The target is YgiN, a bacterial quinol monooxygenase, and the binder is a nanobody. Every structure and binding outcome here is a computer prediction, and nothing has been measured in the laboratory.

Target sequence: MGRVVIACYAPRAGREEELHHLAREHVPRLRAEGLVTGREPIISVATDGTVVEVFEWVSEAAIAAAHESAAVRAMWDEFERVSTYVPIGSLTEAARLFSEFAPLPSVSATPPPGHE

Starting nanobody: QVQLVESGGGSVQAGGSLRLSCAASGNIYSNMVIGWFRQAPGKEREGVAALVRNTGTTYYADSVKGRFTVSLDNAKNTVYLQMNSLKPEDTALYYCAAAYPGGGIGDLEPKYYSYWGQGTQVTVSA

The two are predicted to dock like this:
């Protein structure tokens, strides 16, 4: 089993749709580099517009390798232009007994299993 | 490209204080993590303290909690490490480092940091 992380991306003003597109591409681009497992990410949206992604790295070594990958750094440059990272604890939902988020809107696909 | 320059090292008696500075320049991300690391002769480099630039969130190694404080002067792009109650065990070469914002675990883990300064020596006499 790898390392499961929760990443929270607060969109910069007017860049919400750009962030949504990047979020959908994030795990596929990491998978192309062999850095994540076959587990599909869960991507959702908080009430303040923050995108919340749960995904799985293959290992701590894969996370370290990502920090040195030109392809991954280029992707993280794209995220920097459209968003800032925030801790999940800063979200209103994180203070509730169950943290509820809306699913990231589908573009044209059947919803992933188990979504609400 | 990020350039990091440490300063403020020196020699001090046990119980003394020093303040290290890390001046950052170049292509600095709002989301970057700036960390302080140290390496004593014959030992592995270890994390001391880190600060997330945009949130001000801080992390400390257990060995320095309550004695060291990391802070940011955002206008100068400078991160400080205030070191109080210094012990001989704190003697080391101290490095400033910067990590890309992104998926990393262990804000005090050297392997997640991409940019490194040249280091500044801290020597604490018994």
């Amino acid at each position: 089993m790898g390392r499961v992380v929760i990443a929270c991306y607060a969109p910069r003003a007017g860049r919400e749709e750009e962030l949504h597109h990047l979020a959908r591409e994030h795990v596929p681009r990491l998978r192309a580099e062999g850095l994540v497992t076959g587990r599909e990410p869960i991507i959702s949206v908080a009430t303040d517009g923050t995108v919340v992604e749960v995904f799985e790295w293959v290992s701590e070594a894969a996370i370290a390798a990502a920090h040195e990958s030109a392809a991954v750094r280029a992707m993280w440059d794209e995220f920097e232009r459209v968003s800032t990272y925030v801790p999940i604890g800063s979200l209103t939902e994180a203070a509730r007994l169950f943290s509820e988020f809306a699913p990231l809107p589908s573009v044209s696909a059947t919803p992933p299993p188990g979504h609400e | 490209q990020v350039q990091l320059v440490e300063s403020g090292g020196g020699s001090v008696q046990a119980g003394g204080s020093l303040r290290l500075s890390c001046a950052a320049s170049g292509n600095i991300y709002s989301n970057m993590v700036i960390g302080w690391f140290r390496q004593a002769p014959g030992k592995e480099r270890e994390g001391v303290a880190a600060l997330v630039r945009n949130t001000g969130t801080t992390y400390y190694a257990d060995s320095v909690k309550g004695r060291f404080t990391v802070s940011l002067d955002n206008a100068k792009n400078t991160v400080y490490l205030q070191m109080n109650s210094l012990k001989p065990e704190d003697t080391a070469l101290y490095y400033c480092a910067a990590a890309y914002p992104g998926g990393g675990i262990g804000d005090l883990e050297p392997k997640y940091y991409s940019y490194w300064g040249q280091g500044t020596q801290v020597t604490v006499s018994a």

The site spans a helical stretch of the target from Glu60 to Glu80, strand residues including Arg3, Trp57, Thr84 and Tyr85, and the loop residue Arg12. Numbering runs sequentially along each chain and follows no antibody scheme. All mutations are in the binder, and each mutant is compared with the parent sequence, the best design so far.

## Mutant 1

Q: In CDR1, Tyr29 hydrogen-bonds to the target's Asp77 and rests against Asp77 and Glu80. Asn31 bonds to the target's Glu80 and Tyr85 backbone and lies against Thr84 and Tyr85. Would you keep Tyr29→Asn/Asn31→Asp or drop it?

A: Drop it; predicted binding suffers greatly, and no reliable complex emerges. Losing the ring and placing a negative charge beside Glu80 could each be responsible.

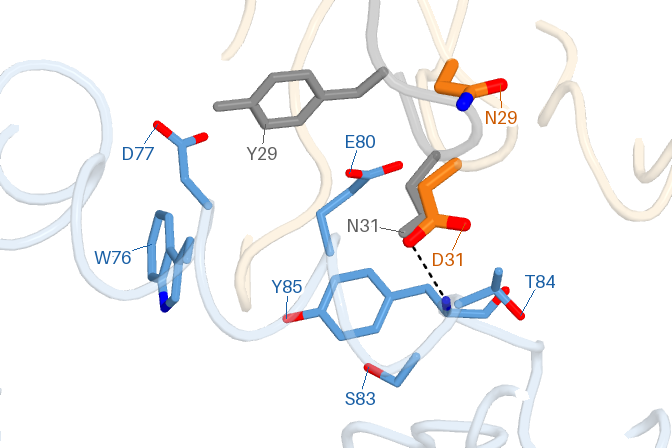
Tyr29→Asn/Asn31→Asp near the target's Asp77, Glu80 and Tyr85, with old side chains gray, new ones orange and target residues blue. Dashes in these pictures mark polar contacts in a single prediction; the discussion ignores those that don't recur across predictions.

## Mutant 2

Q: Asn31 bonds to the target's Glu80, while Tyr112 in CDR3 covers the target's Ile63, Ala64 and His67. In which direction does Asn31→Glu/Tyr112→Val push binding?

A: Steeply downward, in the prediction, leaving the binder's placement uncertain. Glutamate may repel Glu80, and valine may be too small to cover the helix.

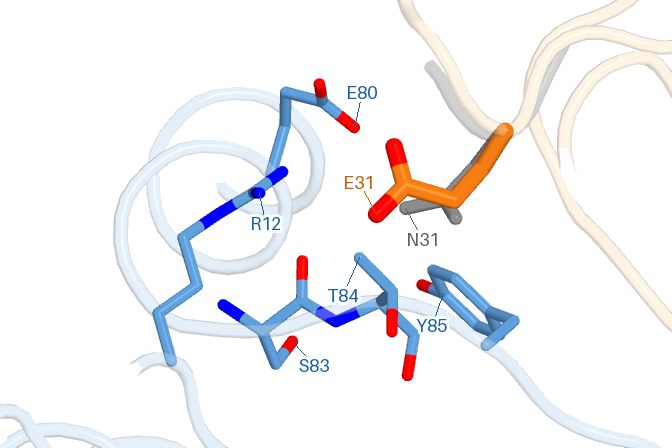
Asn31→Glu, overlaid on the parent's pose, near the target's Glu80, Thr84 and Tyr85.

## Mutant 3

Q: In CDR3, Tyr100 lies against the target's Arg73 and Trp76, and Tyr113 grazes its Glu68. Does Tyr100→Arg/Tyr113→Arg compromise binding?

A: Yes, predicted binding is badly compromised, with no trustworthy pose. A positive charge replacing the ring beside Arg73 is a plausible cause, though either mutation could contribute.

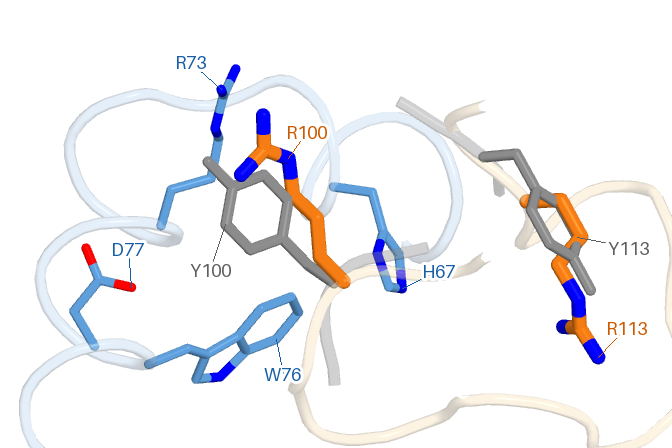
Tyr100→Arg/Tyr113→Arg with the target's His67, Arg73, Trp76 and Asp77.

## Mutant 4

Q: Ile105 in CDR3 touches the target's Arg3 and Ile63. Would Ile105→Leu strengthen the binder's grip?

A: No, modelled binding stays roughly where it was, and the parent is retained. Leucine makes no lasting contact, and the binder's Gly103 loses its backbone hydrogen bond to the target's Trp57. These contacts appear dispensable.

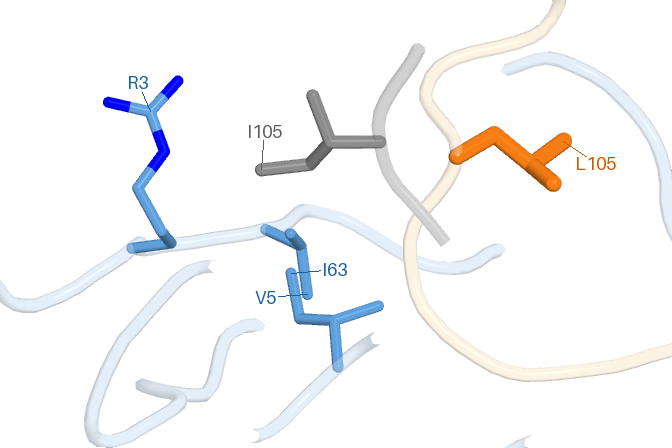
Ile105→Leu near the target's Arg3, Val5 and Ile63.

## Mutant 5

Q: Ser30 in CDR1 hydrogen-bonds to the target's Arg12 and Glu80. Lys111 in CDR3 forms a salt bridge with the target's Glu60 and touches Ala64. What does Ser30→Asp/Lys111→Arg do to the interaction?

A: It tightens the predicted interaction, and this becomes the parent sequence. Asp30 forms a salt bridge with Arg12 and keeps a backbone bond to Glu80, despite their like charges. Arg111 still pairs with Glu60. Elsewhere, Tyr100 gains a hydrogen bond to the target's Asp77, while Gly102 loses one to its His67. The new charge pair may explain the gain, but neither mutation is tested alone.

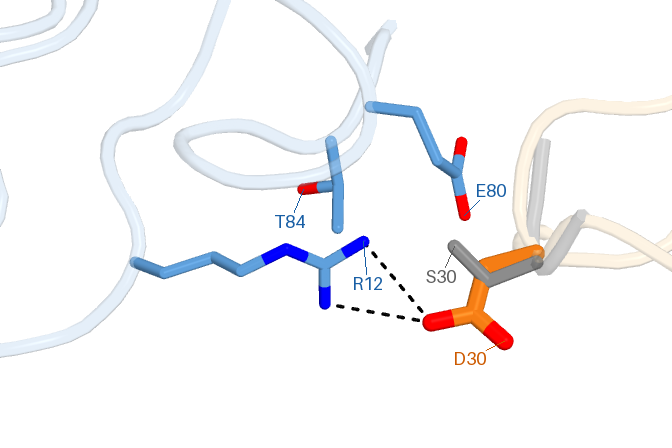
Ser30→Asp beside the target's Arg12, Glu80 and Thr84.

## Mutant 6

Q: Asn31 now bonds to the target's Glu80 and the backbone of Ser83 and Tyr85, while Gly104 in CDR3 brushes the target's Ile63. Does Asn31→Arg/Gly104→Val favour binding or disfavour it?

A: The prediction strongly disfavours it and yields no convincing complex. Arginine complements Glu80 in charge but probably cannot reproduce the short amide's backbone bonds. Valine may also constrain the glycine-rich loop.

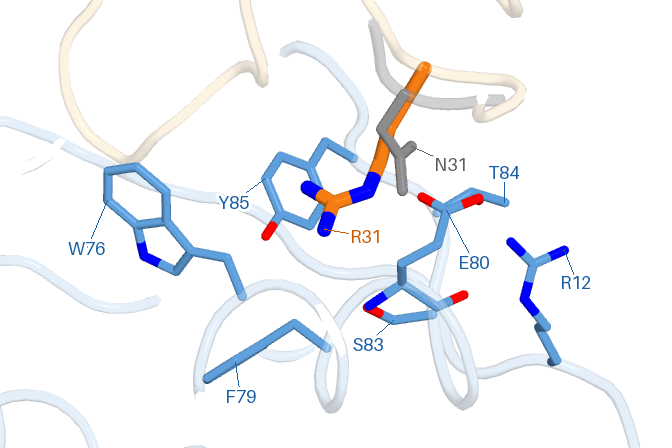
Asn31→Arg, overlaid on the parent's pose, near the target's Glu80, Ser83, Thr84 and Tyr85.

## Mutant 7

Q: Tyr100 rests on the target's Arg73 and Trp76 and bonds to its Asp77. Is Tyr100→Trp one to keep or drop?

A: Either way; predicted binding hardly shifts, so tyrosine stays. Tryptophan retains only the Arg73 contact, suggesting that a broad aromatic face can suffice without the Asp77 bond.

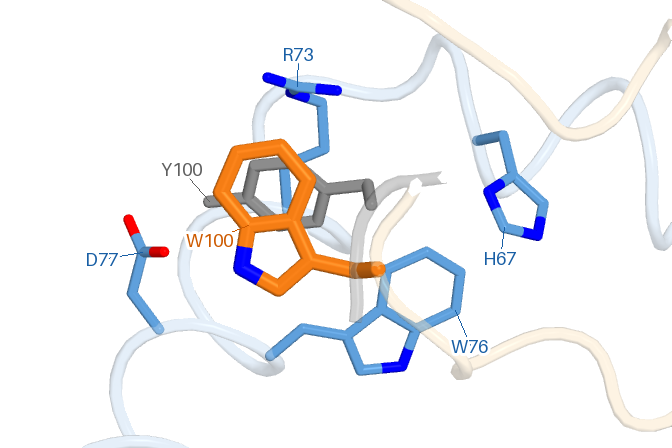
Tyr100→Trp among the target's Arg73, Trp76 and Asp77.

## Mutant 8

Q: Tyr100→Ala removes the ring that meets the target's Arg73 and Trp76. Which way does it push binding?

A: Far downward, by prediction, and no dependable pose remains. A methyl group presumably leaves the surface under the ring uncovered.

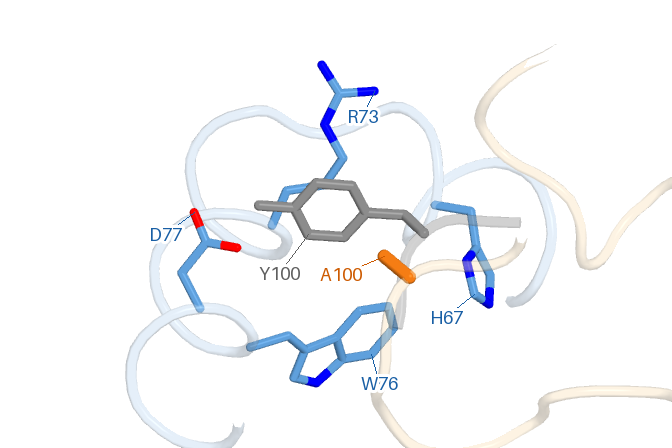
Tyr100→Ala with the target's Arg73, Trp76 and Asp77.

## Mutant 9

Q: Tyr29 spans the target's Asp77 and Glu80, bonding to Asp77. Tell me if Tyr29→Ser compromises binding.

A: Yes, severely, according to the model. Serine touches and bonds to Glu80 but no longer reaches Asp77, and the binder's Ser114 loses its bond to the target's Glu68. A hydroxyl seems insufficient without the ring's reach and surface.

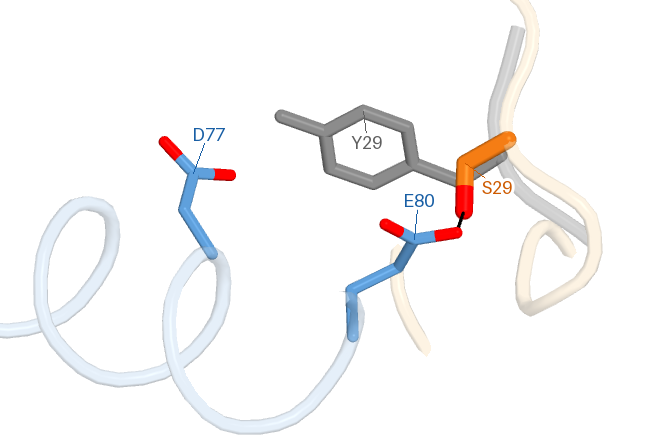
Tyr29→Ser beside the target's Asp77 and Glu80.

## Mutant 10

Q: Tyr29 lies on two acidic target residues, Asp77 and Glu80. Would Tyr29→Arg strengthen the grip?

A: No, it weakens the predicted grip, though less than serine does. Arginine forms a salt bridge with Asp77 but gives up the ring's packing, and Asn31 loses its bond to the target's Ser83 backbone. An exposed charge pair, competing with water, apparently cannot replace the ring.

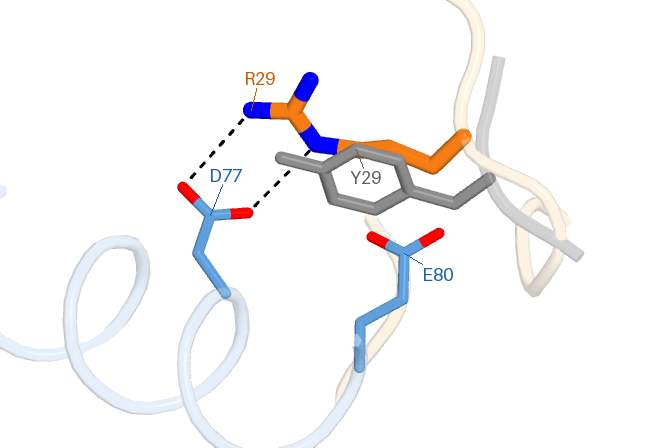
Tyr29→Arg beside the target's Asp77 and Glu80.

## Mutant 11

Q: Tyr29 covers the target's Asp77 and Glu80, while Gly102 in CDR3 only skims its His67, Trp76 and Tyr85. Say what Tyr29→Asn/Gly102→Ser does to the interaction.

A: It greatly loosens the modelled interaction, leaving no credible pose. Losing Tyr29 could be enough, so the effect of serine remains unknown.

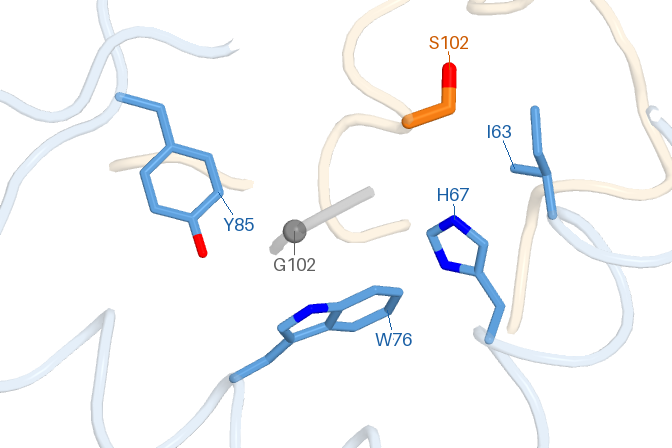
Gly102→Ser, overlaid on the parent's pose, near the target's His67, Trp76 and Tyr85.

## Mutant 12

Q: Again the parent has Tyr29 against the target's Asp77 and Glu80, and Gly102 just meeting its Trp76. Does Tyr29→Lys/Gly102→Leu favour binding or disfavour it?

A: It heavily disfavours predicted binding. Lysine makes only glancing contact with the two acids, and Ser114 loses its bond to the target's Glu68. Leucine does settle against Trp76, but any benefit is probably outweighed by the missing tyrosine.

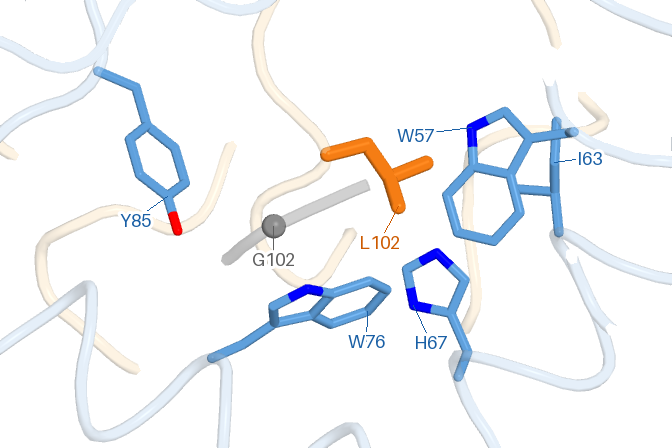
Gly102→Leu among the target's Trp57, His67, Trp76 and Tyr85.

## Mutant 13

Q: Tyr100 contacts the target's Arg73, Trp76 and Asp77. Would you keep Tyr100→Leu or drop it?

A: Drop it; computed binding suffers, though less than with alanine. Leucine touches only Arg73, and Ser114 loses its bond to the target's Glu68. Tryptophan keeps the same single contact without penalty, so the difference may lie in how a flat ring stacks against arginine.

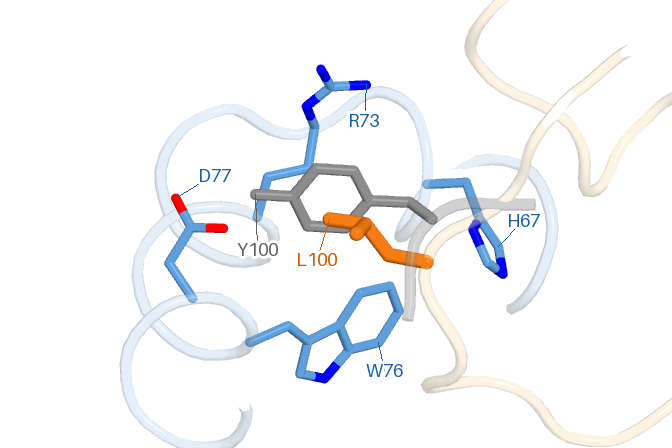
Tyr100→Leu with the target's Arg73, Trp76 and Asp77.

## Mutant 14

Q: Tyr29 and Tyr100 both bond to the target's Asp77, their rings resting on its Glu80 and Arg73 respectively. Where does Tyr29→Arg/Tyr100→Asn push binding?

A: Sharply downward, the model predicts. Arg29 pairs with Asp77 and touches Glu80, but Asn100 holds no stable contact. Asp30 and Asn31 lose bonds to Glu80, and Tyr112 loses its bond to the target's His67. The drop exceeds that of Tyr29→Arg alone, suggesting that Tyr100 helps seat both loops.

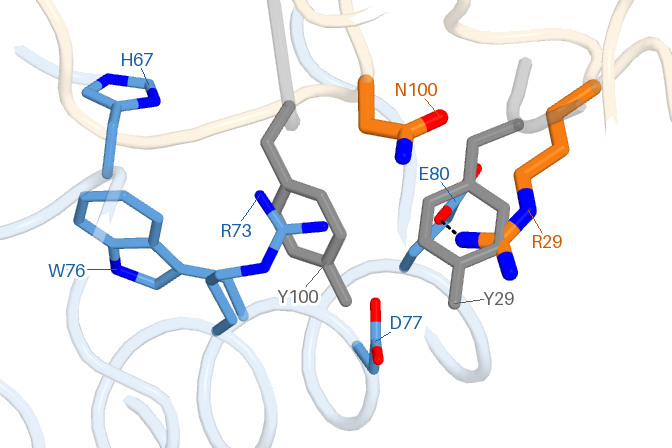
Tyr29→Arg/Tyr100→Asn near the target's Arg73, Trp76, Asp77 and Glu80.

## Mutant 15

Q: Arg111 forms a salt bridge with the target's Glu60, and Tyr115 in CDR3 lightly touches its Arg73. Does Arg111→Lys/Tyr115→Thr compromise binding?

A: Yes, predicted binding is compromised. Lysine only grazes Glu60 and Ala64, and threonine makes no persistent contact. Tyr29's packing against the target's Asp77 and Ser114's bond to its Glu68 also disappear. Either mutation could be unsettling the loop.

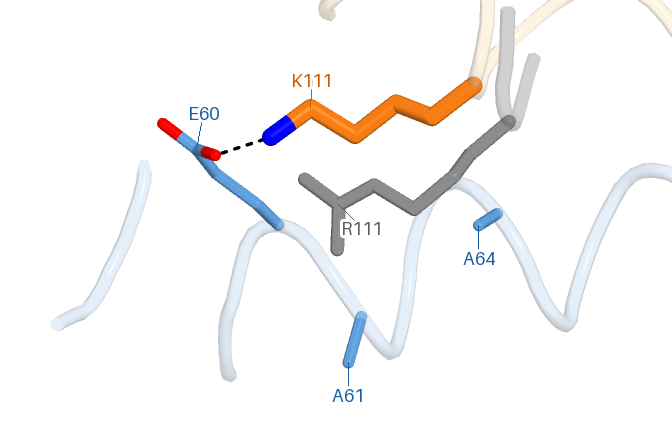
Arg111→Lys near the target's Glu60, Ala61 and Ala64.

## Mutant 16

Q: Gly102 makes only faint contact with the target's His67, Trp76 and Tyr85. Would Gly102→Asp strengthen the grip?

A: No, the predicted grip weakens. Aspartate bonds to His67 and presses against His67 and Trp76, but Tyr100 loses its bond to the target's Asp77, and Ser114 its bond to Glu68. A charged side chain in this aromatic recess may shed water at a cost and nudge the loop aside.

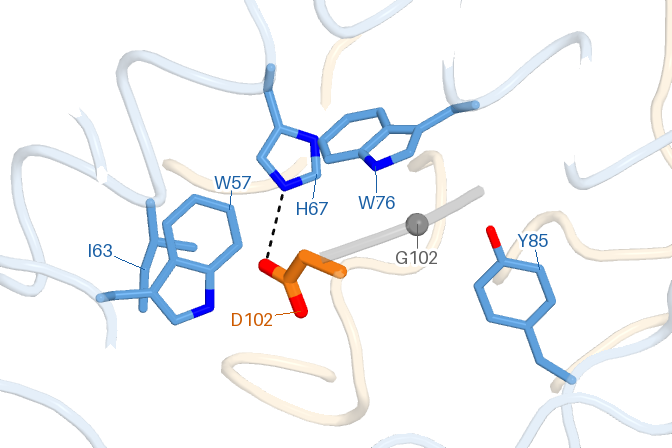
Gly102→Asp among the target's Trp57, His67, Trp76 and Tyr85.

## Mutant 17

Q: Ser114 in CDR3 hydrogen-bonds to the target's Glu68, Arg73 and His67 backbone. What does Ser114→Asp do to the interaction?

A: It tightens the computed interaction, and this mutant becomes the parent sequence. Aspartate bonds to His67 and lies against it. Tyr115 gains a hydrogen bond to Arg73, and Tyr100 switches its bond from the target's Asp77 to Arg73. A carboxylate probably suits the neighbourhood of His67 and the positive Arg73.

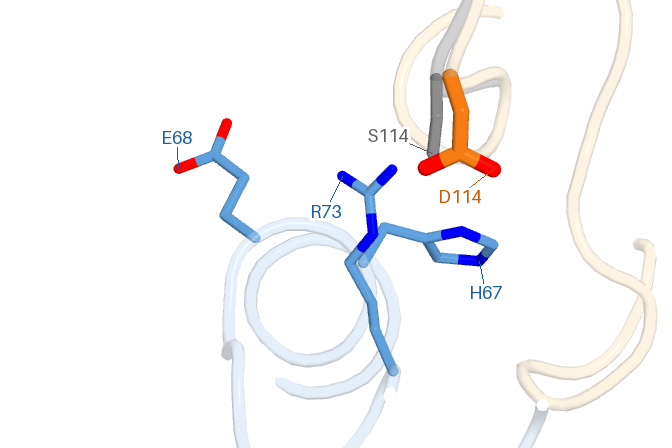
Ser114→Asp beside the target's His67, Glu68 and Arg73.

## Mutant 18

Q: Met32 in CDR1 has no consistent target contact, and Asn54 in CDR2 rests against the target's Thr84. Does Met32→Phe/Asn54→Ser favour binding or disfavour it?

A: It favours predicted binding, and both mutations are carried forward. Ser54 bonds to the target's Tyr85 backbone, and Asn31 adds a backbone bond to Glu80. Tyr100 moves its bond from Arg73 back to Asp77, against which it also packs. Phe32 makes no steady contact, so it may support the loops from within, but its share cannot be separated from serine's.

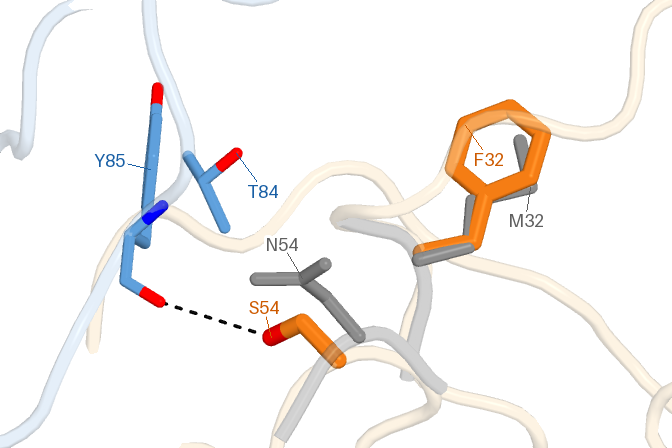
Met32→Phe/Asn54→Ser with the target's Thr84 and Tyr85.

## What the target wants

The best design carries Ser30→Asp/Met32→Phe/Asn54→Ser/Lys111→Arg/Ser114→Asp. It is predicted to bind far better than the starting nanobody, with a confidently modelled interface.

Final sequence: QVQLVESGGGSVQAGGSLRLSCAASGNIYDNFVIGWFRQAPGKEREGVAALVRSTGTTYYADSVKGRFTVSLDNAKNTVYLQMNSLKPEDTALYYCAAAYPGGGIGDLEPRYYDYWGQGTQVTVSA

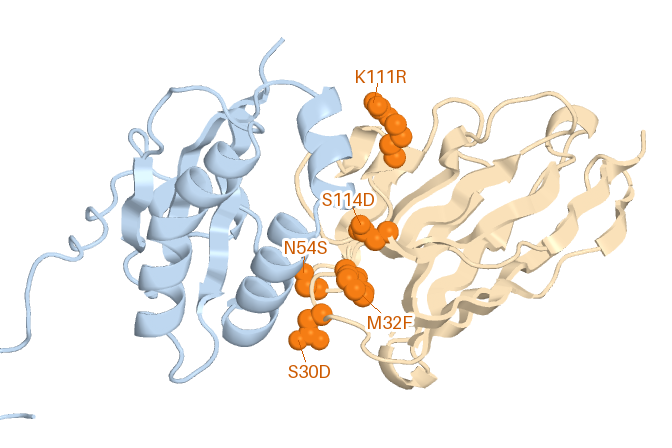
The final complex, with the target pale blue, the binder pale orange and side chains that differ from the start as orange spheres.

The predictions favour two aromatic anchors on the binder: tyrosine at position 29, over the target's Asp77 and Glu80, and tyrosine or tryptophan at 100, against its Arg73. Asn31 bonds to the target's Glu80 and strand backbone, and Tyr112 covers its Ile63, Ala64 and His67. Both look worth preserving, although they are mutated only in pairs.

Around these, the models favour aspartate at 114, which ends up bonded to the target's His67 and salt-bridged to Arg73. Asp30 facing the target's Arg12, Ser54 at its Tyr85 backbone, Phe32 and Arg111 all belong to improved double mutants, so their individual value is less certain. Arg111 finishes against Ala64, without its Glu60 salt bridge. Position 105 tolerates leucine.

The predictions argue against small or non-aromatic replacements for either anchor, against aspartate in place of Gly102 and, more tentatively, against a charge at 31. A new salt bridge or hydrogen bond does not guarantee better predicted binding when it costs the packing or bonds around it.